# Fitting an antibody to a Spirosoma transposase

A tryptophan sits on a helix of this IS200/IS605 family transposase from Spirosoma, just ahead of two glutamines and a loop. With a second helix, they form the site facing our antibody Fv. Nothing here is measured: structures and binding outcomes all come from a model.

The target, possibly one domain of the protein: MSVVRIWLHIVWSTKNREPFFETAVQRKLVFEHIRAYGHSKDINVDFVNGHIDHVHVLLALRATETVADVVKLLKGESSHWLKQQGIVPAYFAWQSDYFAVSVSESVVNRVRDYMKNQETHHLAKSFAEEYDDFVNRINKA

The starting antibody: VH: QVQLQESGAELVRPGASVKLSCKASGYTSTSFAMNWVKQRPGQGLEWIGNINPENGETNYNQKFKDKATLTVDKSSNTAYIQLSSPTSEDSAVYYCTRMLPDIDYWGQGTTLTVSA VL: DIQLTQSPALMSASPGEKVTMTCSASSSVALLYWYQQKPRSSPKPWIYLTDDLASGVPARFSGSGSGTSYSLTISSMEAEDAATYYCQQIITIDKTFGGGTKLELK

This is the structural model for those sequences.
């Protein structure tokens, strides 16, 4: 019997980093929708958070899934749902690019804690700064 | 002040197509979807569908897909629901509503009576 | 499609009594909305996002729940609380309502 455990930390932004989710109520709704939708498709979404212009997803990737397919599914459906609910304007789009890295079992709790603190992190940092910091930390490893 | 003003009560014969209207005023955003909700006398609420007033895209509850047609007139800021081949089961109050995450706007409701 | 089942369909309470009504979903919903409706009036938003009271809703109301099981509670019934309460999910494109709980003053 094969045992496969692959944790991913995935990040993507709104198109041109436009701040579509300025209120905490909007953020709670969009992040819970993404998590609930992922579960409805049997995707092991652990945690979803973010800020006014971006999303962090922590998930466990199944052996039969690809990163690209999972990201396409979550982004595509959430964009459609947001527009159909009237929460965002009809021109709303996610940025096409995304960031995805593997997370070892020993550090997954640290990543989860980082994601829980998104409000605090963005009191002083933009998404662009966070993205650069994250890439720099990975490159140093 | 956001207001949704619905058309007046209608009495129609079975099979005579009917079109109800909902005029929105008091806000500048055109992106929020307009929803329609049916309530038969003494019964609960049923979501019929919605329409994005900016691009005319619609979603329908499968139950109403062949009964209701949602349209908008962007120039008059008015949404419409057209009911095809009405029967007595279509007798109900029809609400238009914009359901936002933390604020809802509801019209006063239009009573439709379909009498033999 | 997600089915919402409200229980009980009809209930009565005296002034001062604690009232609890439930809404069960056929599959997991992340968030639930509640509406209050009085006769000859359109529904009023009452509780957003499972537990956030809408503007003007008295503090005696609360919402709770997760997954497939949700509830609306009135800590101490008042005459003005007599109404029909509907739950709603909006997580899918279909905005499903429950069948309603009619709350009467005893």
């Amino acid at each position: 019997m094969s045992v496969v455990r692959i944790w991913l930390h995935i990040v993507w932004s709104t198109k041109n980093r436009e701040p579509f989710f300025e209120t905490a109520v909007q953020r709670k709704l969009v992040f819970e929708h993404i998590r609930a939708y992922g579960h409805s498709k049997d995707i092991n979404v652990d945690f979803v958070n973010g800020h006014i212009d971006h999303v962090h997803v922590l998930l466990a990737l199944r052996a039969t899934e690809t990163v690209a397919d999972v990201v396409k599914l979550l982004k595509g459906e959430s964009s459609h749902w947001l527009k159909q609910q009237g929460i965002v304007p009809a021109y709303f789009a996610w940025q096409s690019d995304y960031f995805a890295v593997s997370v070892s079992e020993s550090v997954v709790n640290r990543v989860r804690d980082y994601m829980k603190n998104q409000e605090t992190h963005h009191l002083a940092k933009s998404f662009a700064e966070e993205y650069d910091d994250f890439v720099n930390r990975i490159n140093k490893a | 002040q956001v207001q949704l003003q619905e058309s007046g009560a209608e009495l129609v014969r079975p099979g005579a197509s009917v079109k109800l209207s909902c005029k929105a005023s008091g806000y500048t955003s055109t992106s929020f979807a307009m929803n329609w909700v049916k309530q038969r006398p003494g019964q609960g609420l049923e979501w019929i569908g919605n329409i994005n007033p900016e691009n005319g895209e619609t979603n329908y509850n499968q139950k109403f897909k062949d009964k209701a047609t949602l349209t908008v007139d962007k120039s008059s800021n008015t949404a419409y629901i057209q009911l095809s081949s009405p029967t007595s089961e279509d007798s109900a109050v029809y609400y238009c509503t914009r359901m936002l995450p933390d604020i809802d706007y509801w019209g006063q409701g239009t009573t439709l009576t379909v009498s033999a | 499609d997600i089915q919402l089942t409200q229980s009980p369909a009809l209930m009565s309470a005296s002034p001062g009594e604690k009232v609890t009504m439930t809404c069960s979903a056929s599959s997991s919903v992340a968030l639930l909305y509640w509406y209050q409706q009085k006769p000859r009036s359109s529904p009023k938003p009452w509780i957003y996002l499972t537990d956030d009271l809408a503007s003007g809703v008295p503090a005696r109301f609360s919402g709770s729940g997760s997954g497939t099981s949700y509830s609306l509670t009135i800590s101490s019934m008042e005459a003005e609380d007599a109404a029909t309460y509907y739950c709603q999910q909006i997580i899918t494109i279909d905005k499903t309502f429950g069948g309603g709980t009619k709350l009467e003053l005893k």

Numbering runs sequentially along each chain. Antibody residues are marked heavy or light, and all others belong to the target. Each design is built on the running best and compared with it.

## Light I93L

Light Ile93, in CDR-L3, only grazes His80, Trp81 and Gln85. Does leucine change anything? Predicted binding is about the same, so the start remains the running best. Leucine settles against Trp81 and Gln84 without evident benefit.

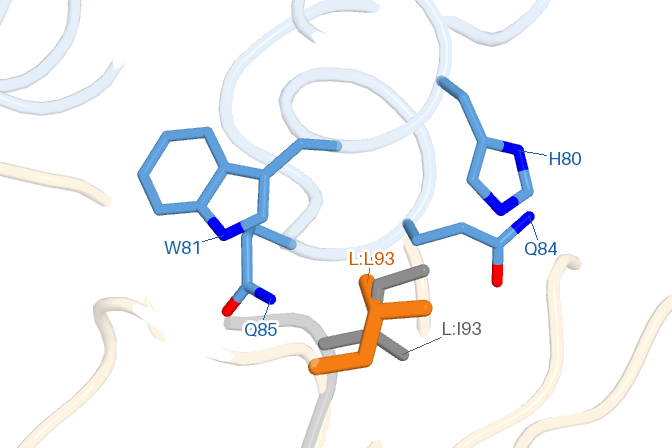
Light I93L beside His80, Trp81, Gln84 and Gln85, with the old side chain gray, the new one orange and target residues blue. Here and below, any dashes link polar atoms that lie close in one sampled model; some don't hold up in repeat predictions, and the text doesn't count them.

## Heavy S31Y and F32Y

In CDR-H1, heavy Ser31 rests on Pro89 and heavy Phe32 on Gly86 and Ile87. What do tyrosines do here? The design is a better predicted binder and becomes the running best. Heavy Tyr31 spans Gly86, Val88 and Pro89, while heavy Tyr32 meets Gly86. Broader cover of this nonpolar loop may help, though neither substitution is tested alone.

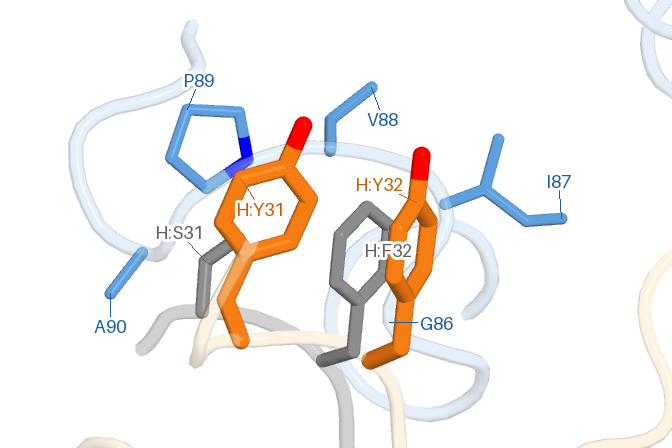
Heavy S31Y and F32Y along the target loop from Gly86 to Ala90.

## Light I91M and I93L

Light Ile91 in CDR-L3 touches His33 and Ala36, and its backbone hydrogen-bonds to His33 and Trp81. Light Ile93 now leans on Gln84. How do methionine and leucine compare? They make a better predicted binder, and both carry forward. Light Met91 keeps Ala36 and the Trp81 bond, and light Leu93 lies against Trp81 and Gln84. Leucine alone did little earlier, hinting that flexible methionine or the pairing matters.

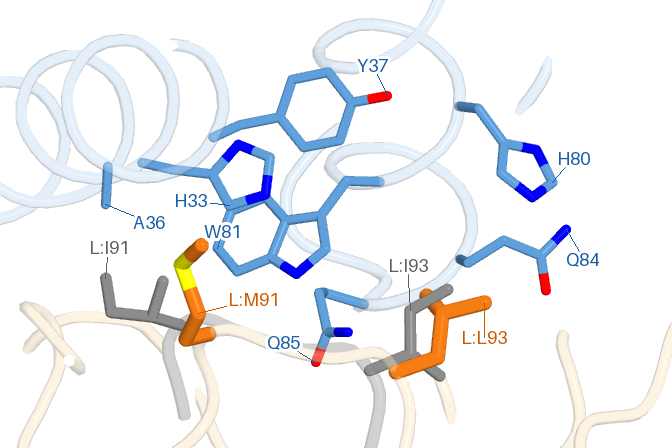
Light I91M and I93L near His33, Ala36, Trp81 and Gln84.

## Heavy A33L and light I90W

Heavy Ala33 in CDR-H1 skims Gln84 through Gly86, and the backbone of light Ile90 in CDR-L3 bonds to Trp81. Is there room for more bulk? This is a far poorer predicted binder, with no reliable placement on the target. Crowding at either position could be responsible.

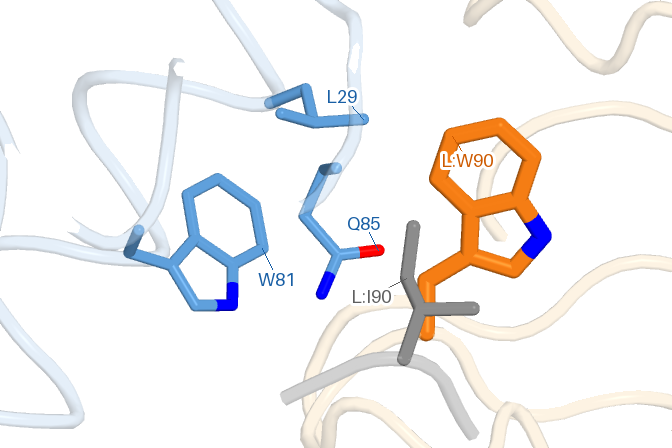
Light I90W with Leu29, Trp81 and Gln85.

## Heavy A33H and N59T

Heavy Ala33 lies by Gln84, which heavy Asn59 in CDR-H2 hydrogen-bonds. What about histidine and threonine? The result is a far poorer predicted binder, and the model cannot settle on a complex. Both designs that enlarge heavy Ala33 suggest tight space, but each carries another substitution.

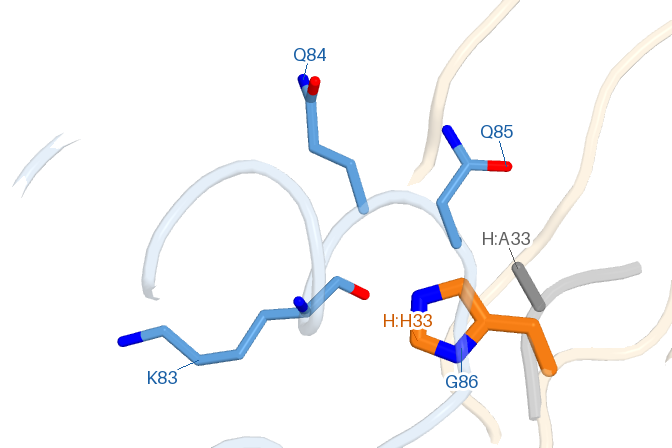
Heavy A33H beside Lys83, Gln84, Gln85 and Gly86.

## Light T92Q

Light Thr92 in CDR-L3 brushes Trp81 and Gln85. Does a longer polar side chain reach them? Predicted binding hardly moves, and the running best stands. Glutamine stays just as peripheral, probably leaving its amide in solvent.

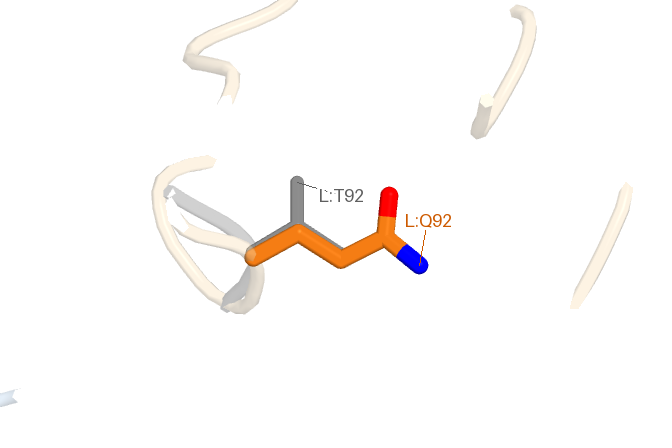
Light T92Q, with no target residue close enough to draw.

## Heavy Y31F and light L49M

Heavy Tyr31 covers Val88 and Pro89. Light Leu49 in CDR-L2 nestles against Val25, Lys28 and Leu29, with a backbone bond to Lys28. Are close chemical relatives interchangeable? Together they give a poorer predicted binder. Heavy Phe31 trades its packing for a backbone bond to Ala90, and light Met49 shifts toward Glu32, losing Val25 and the Lys28 bond. Either loss may matter.

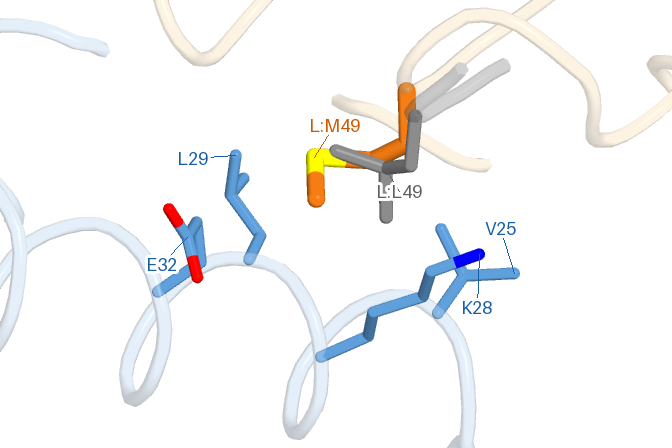
Light L49M among Val25, Lys28, Leu29 and Glu32.

## Heavy D102N and light I90L

Heavy Asp102 in CDR-H3 touches Val25, and light Ile90 bonds to Trp81 through its backbone. How do asparagine and leucine fare? The design is a poorer predicted binder. Heavy Asn102 adds contact with Thr23, but light Leu90 loses the Trp81 bond. The salt bridge from light Asp51 to Lys28 and the bond from heavy Glu57 to Gln84 also go, suggesting a wider shift.

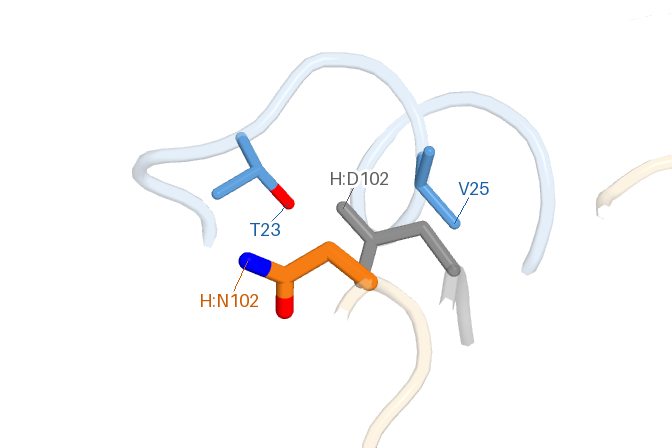
Heavy D102N next to Thr23 and Val25.

## Heavy Y31R

Can arginine replace heavy Tyr31 over Val88 and Pro89? It is an equally good predicted binder, or nearly so, and tyrosine stays. Arginine keeps that packing and hydrogen-bonds to the backbone of Gly86 and Ile87. Its long stem apparently does the ring's job.

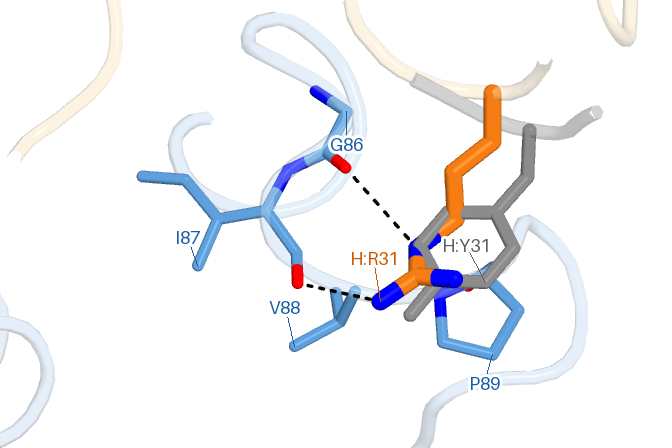
Heavy Y31R against Gly86, Ile87, Val88 and Pro89.

## Heavy P101G

Heavy Pro101 in CDR-H3 presses on Val25, Gln26, Leu29 and Ile87. What happens without its ring? The design is a better predicted binder and takes over as the running best. Glycine makes little contact itself, but heavy Tyr31 gains Tyr91 and a backbone bond to Ala90, and heavy Tyr32 reaches Pro89. Extra room or flexibility may let CDR-H1 seat more closely.

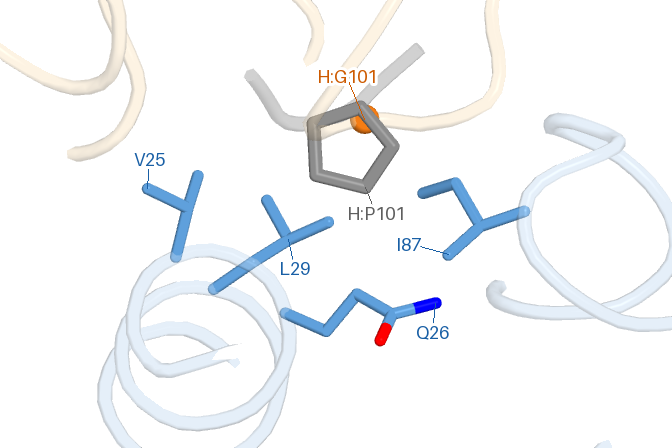
Heavy P101G facing Val25, Gln26, Leu29 and Ile87.

## Heavy Y31I and light A30I

Heavy Tyr31 now lies on Pro89 and Tyr91, while light Ala30 in CDR-L1 touches Glu32. Do isoleucines suit these spots? They yield a poorer predicted binder. Heavy Ile31 keeps Pro89 and the Ala90 bond but misses Tyr91. Light Ile30 meets Ala36 instead, and neighboring light Leu31 loses Leu29 and Glu32. Shorter reach or displaced packing could explain it.

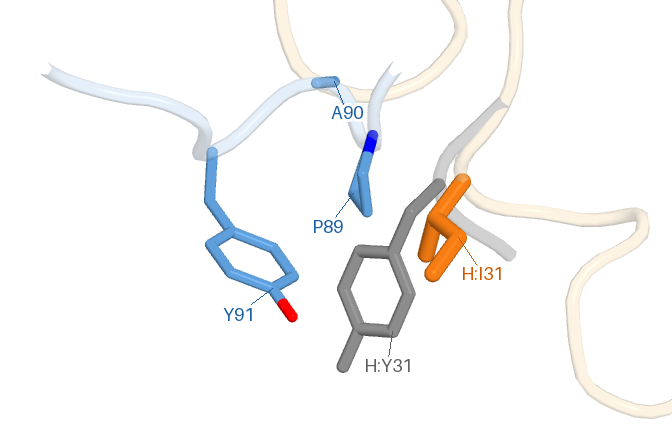
Heavy Y31I beside Pro89, Ala90 and Tyr91.

## Heavy N52L and M99L

Heavy Asn52 in CDR-H2 is faintly in touch with Ala90, as heavy Met99 in CDR-H3 is with Gln85 through Ile87. What do leucines bring? A poorer predicted binder results. Heavy Leu52 meets Lys83 and Gln84, polar partners that may reward it little, and heavy Leu99 stays marginal. Light Ile90 also loses its packing on Trp81.

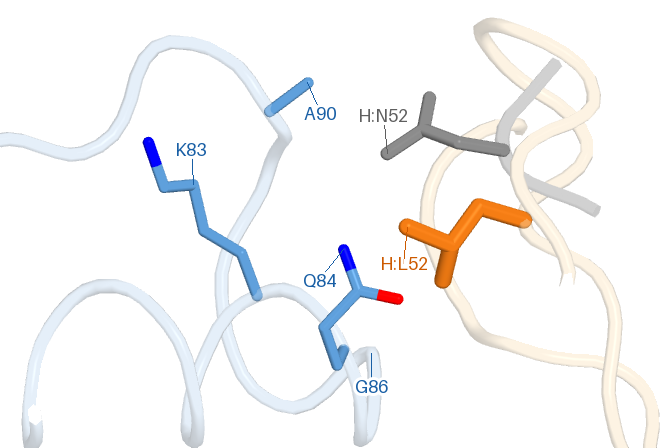
Heavy N52L near Lys83, Gln84, Gly86 and Ala90.

## Heavy E57D and light A54E

Heavy Glu57 in CDR-H2 hydrogen-bonds to Gln84, while light Ala54 in CDR-L2 has no lasting target contact. Does shortening one acid and adding another matter? The pair makes a far poorer predicted binder. Neither new residue holds the target, and the bonds to Ala90 and Thr23 vanish too. Aspartate may be too short for Gln84, though light Glu54 could contribute.

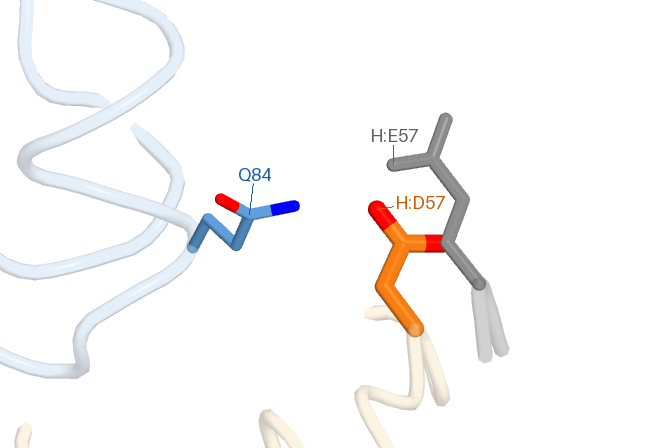
Heavy E57D with Gln84.

## Heavy Y32R and light L49F

Heavy Tyr32 covers Ile87 through Pro89, and light Leu49 sits on Val25, Lys28 and Leu29. How do arginine and phenylalanine do? This design is a poorer predicted binder. Heavy Arg32 only skims Gln26 and Gly86, and light Phe49 keeps the packing without the Lys28 bond. Uncovering the nonpolar loop is one plausible cost.

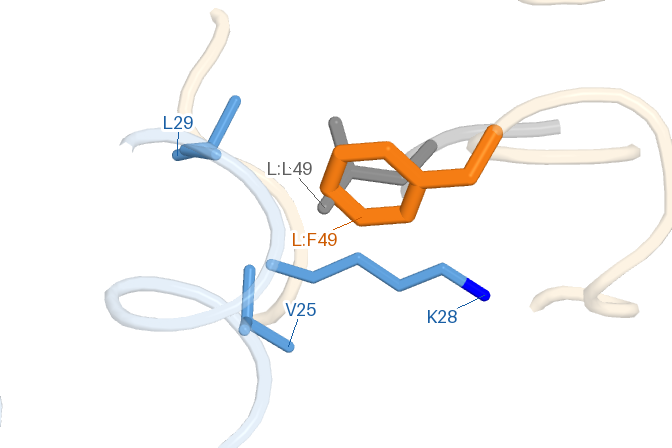
Light L49F against Val25, Lys28 and Leu29.

## Light L31A and D51K

Light Leu31 in CDR-L1 contacts Leu29, Glu32, His33 and Trp81, and light Asp51 in CDR-L2 forms a salt bridge with Lys28. What follows from trimming one and reversing the other's charge? The design is a far poorer predicted binder. Both positions lose steady contact. Alanine probably leaves a gap between the helices, and lysine may repel Lys28.

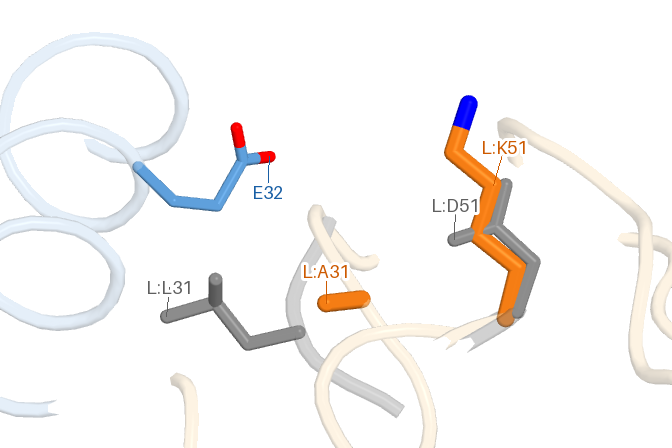
Light L31A and D51K with Glu32, the old binder laid onto the new pose.

## Heavy Y32Q and light Y48L

Heavy Tyr32 lies over Ile87 through Pro89, and light Tyr48, in the framework, touches Val25. Can glutamine and leucine stand in for the rings? They produce a poorer predicted binder. Heavy Gln32 just grazes Gly86, and light Leu48 loses Val25. As with heavy Y32R, heavy Tyr31 lets go of Ala90 and Tyr91, so its neighbor's ring may help position it.

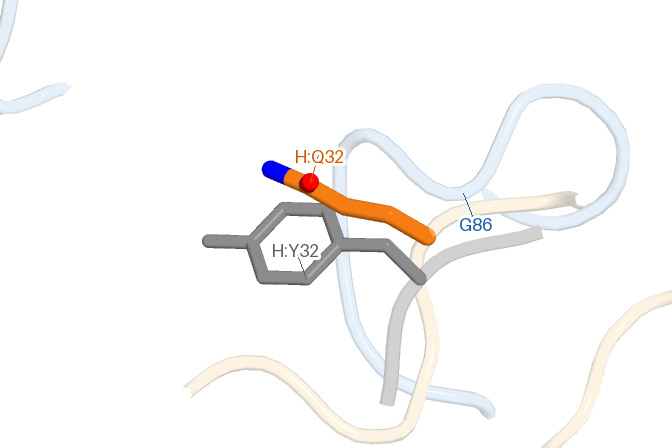
Heavy Y32Q near Gly86, the old binder laid onto the new pose.

## Heavy L100F and light D52N

Heavy Leu100 in CDR-H3 brushes Gly86 and Ile87, and light Asp52 in CDR-L2 also forms a salt bridge with Lys28. What about a ring and a neutral amide? The outcome is a poorer predicted binder. Heavy Phe100 finds little to touch, light Asn52 loses the bridge, and heavy Glu57 and heavy Asn59 release Gln84. The lost charge may contribute, but the substitutions cannot be separated.

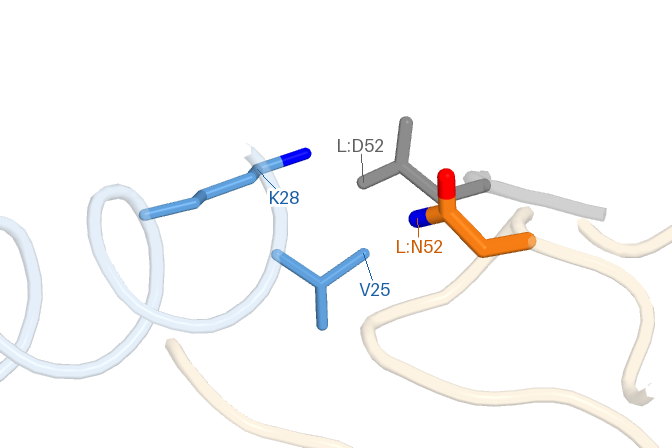
Light D52N near Val25 and Lys28.

## What this target wants

The best design carries heavy S31Y, F32Y and P101G with light I91M and I93L. It is a far better predicted binder than the start, with a moderately confident interface.

Its sequence: VH: QVQLQESGAELVRPGASVKLSCKASGYTSTYYAMNWVKQRPGQGLEWIGNINPENGETNYNQKFKDKATLTVDKSSNTAYIQLSSPTSEDSAVYYCTRMLGDIDYWGQGTTLTVSA VL: DIQLTQSPALMSASPGEKVTMTCSASSSVALLYWYQQKPRSSPKPWIYLTDDLASGVPARFSGSGSGTSYSLTISSMEAEDAATYYCQQIMTLDKTFGGGTKLELK

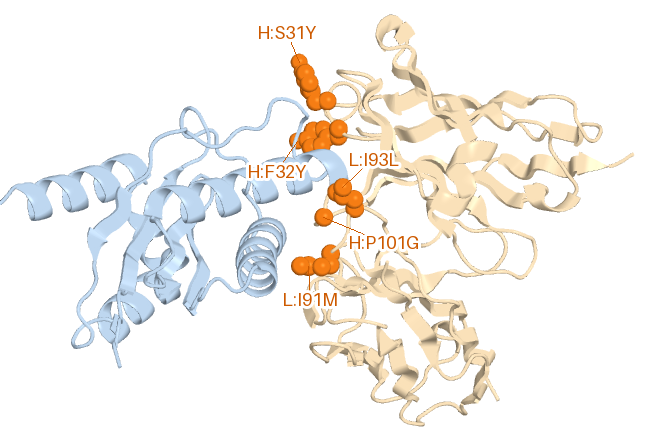
The final complex, with the target pale blue, the binder pale orange and changed side chains as orange spheres.

The predictions favor broad cover of the loop from Ile87 to Tyr91: tyrosines at heavy 31 and 32, with arginine tolerated at heavy 31, and glycine nearby at heavy 101. Around Trp81 and the neighboring helix, they favor nonpolar side chains: light Leu31, Leu49, Ile90, Met91 and Leu93. The polar anchors are light Asp51 and Asp52 for Lys28, and heavy Glu57 and Asn59 for Gln84.

The modelled results argue against enlarging heavy Ala33 or light Ile90, trimming light Leu31, removing the ring at heavy 32, shortening heavy Glu57 or giving up the acids beside Lys28. Those warnings all come from paired substitutions, so each remains an inference.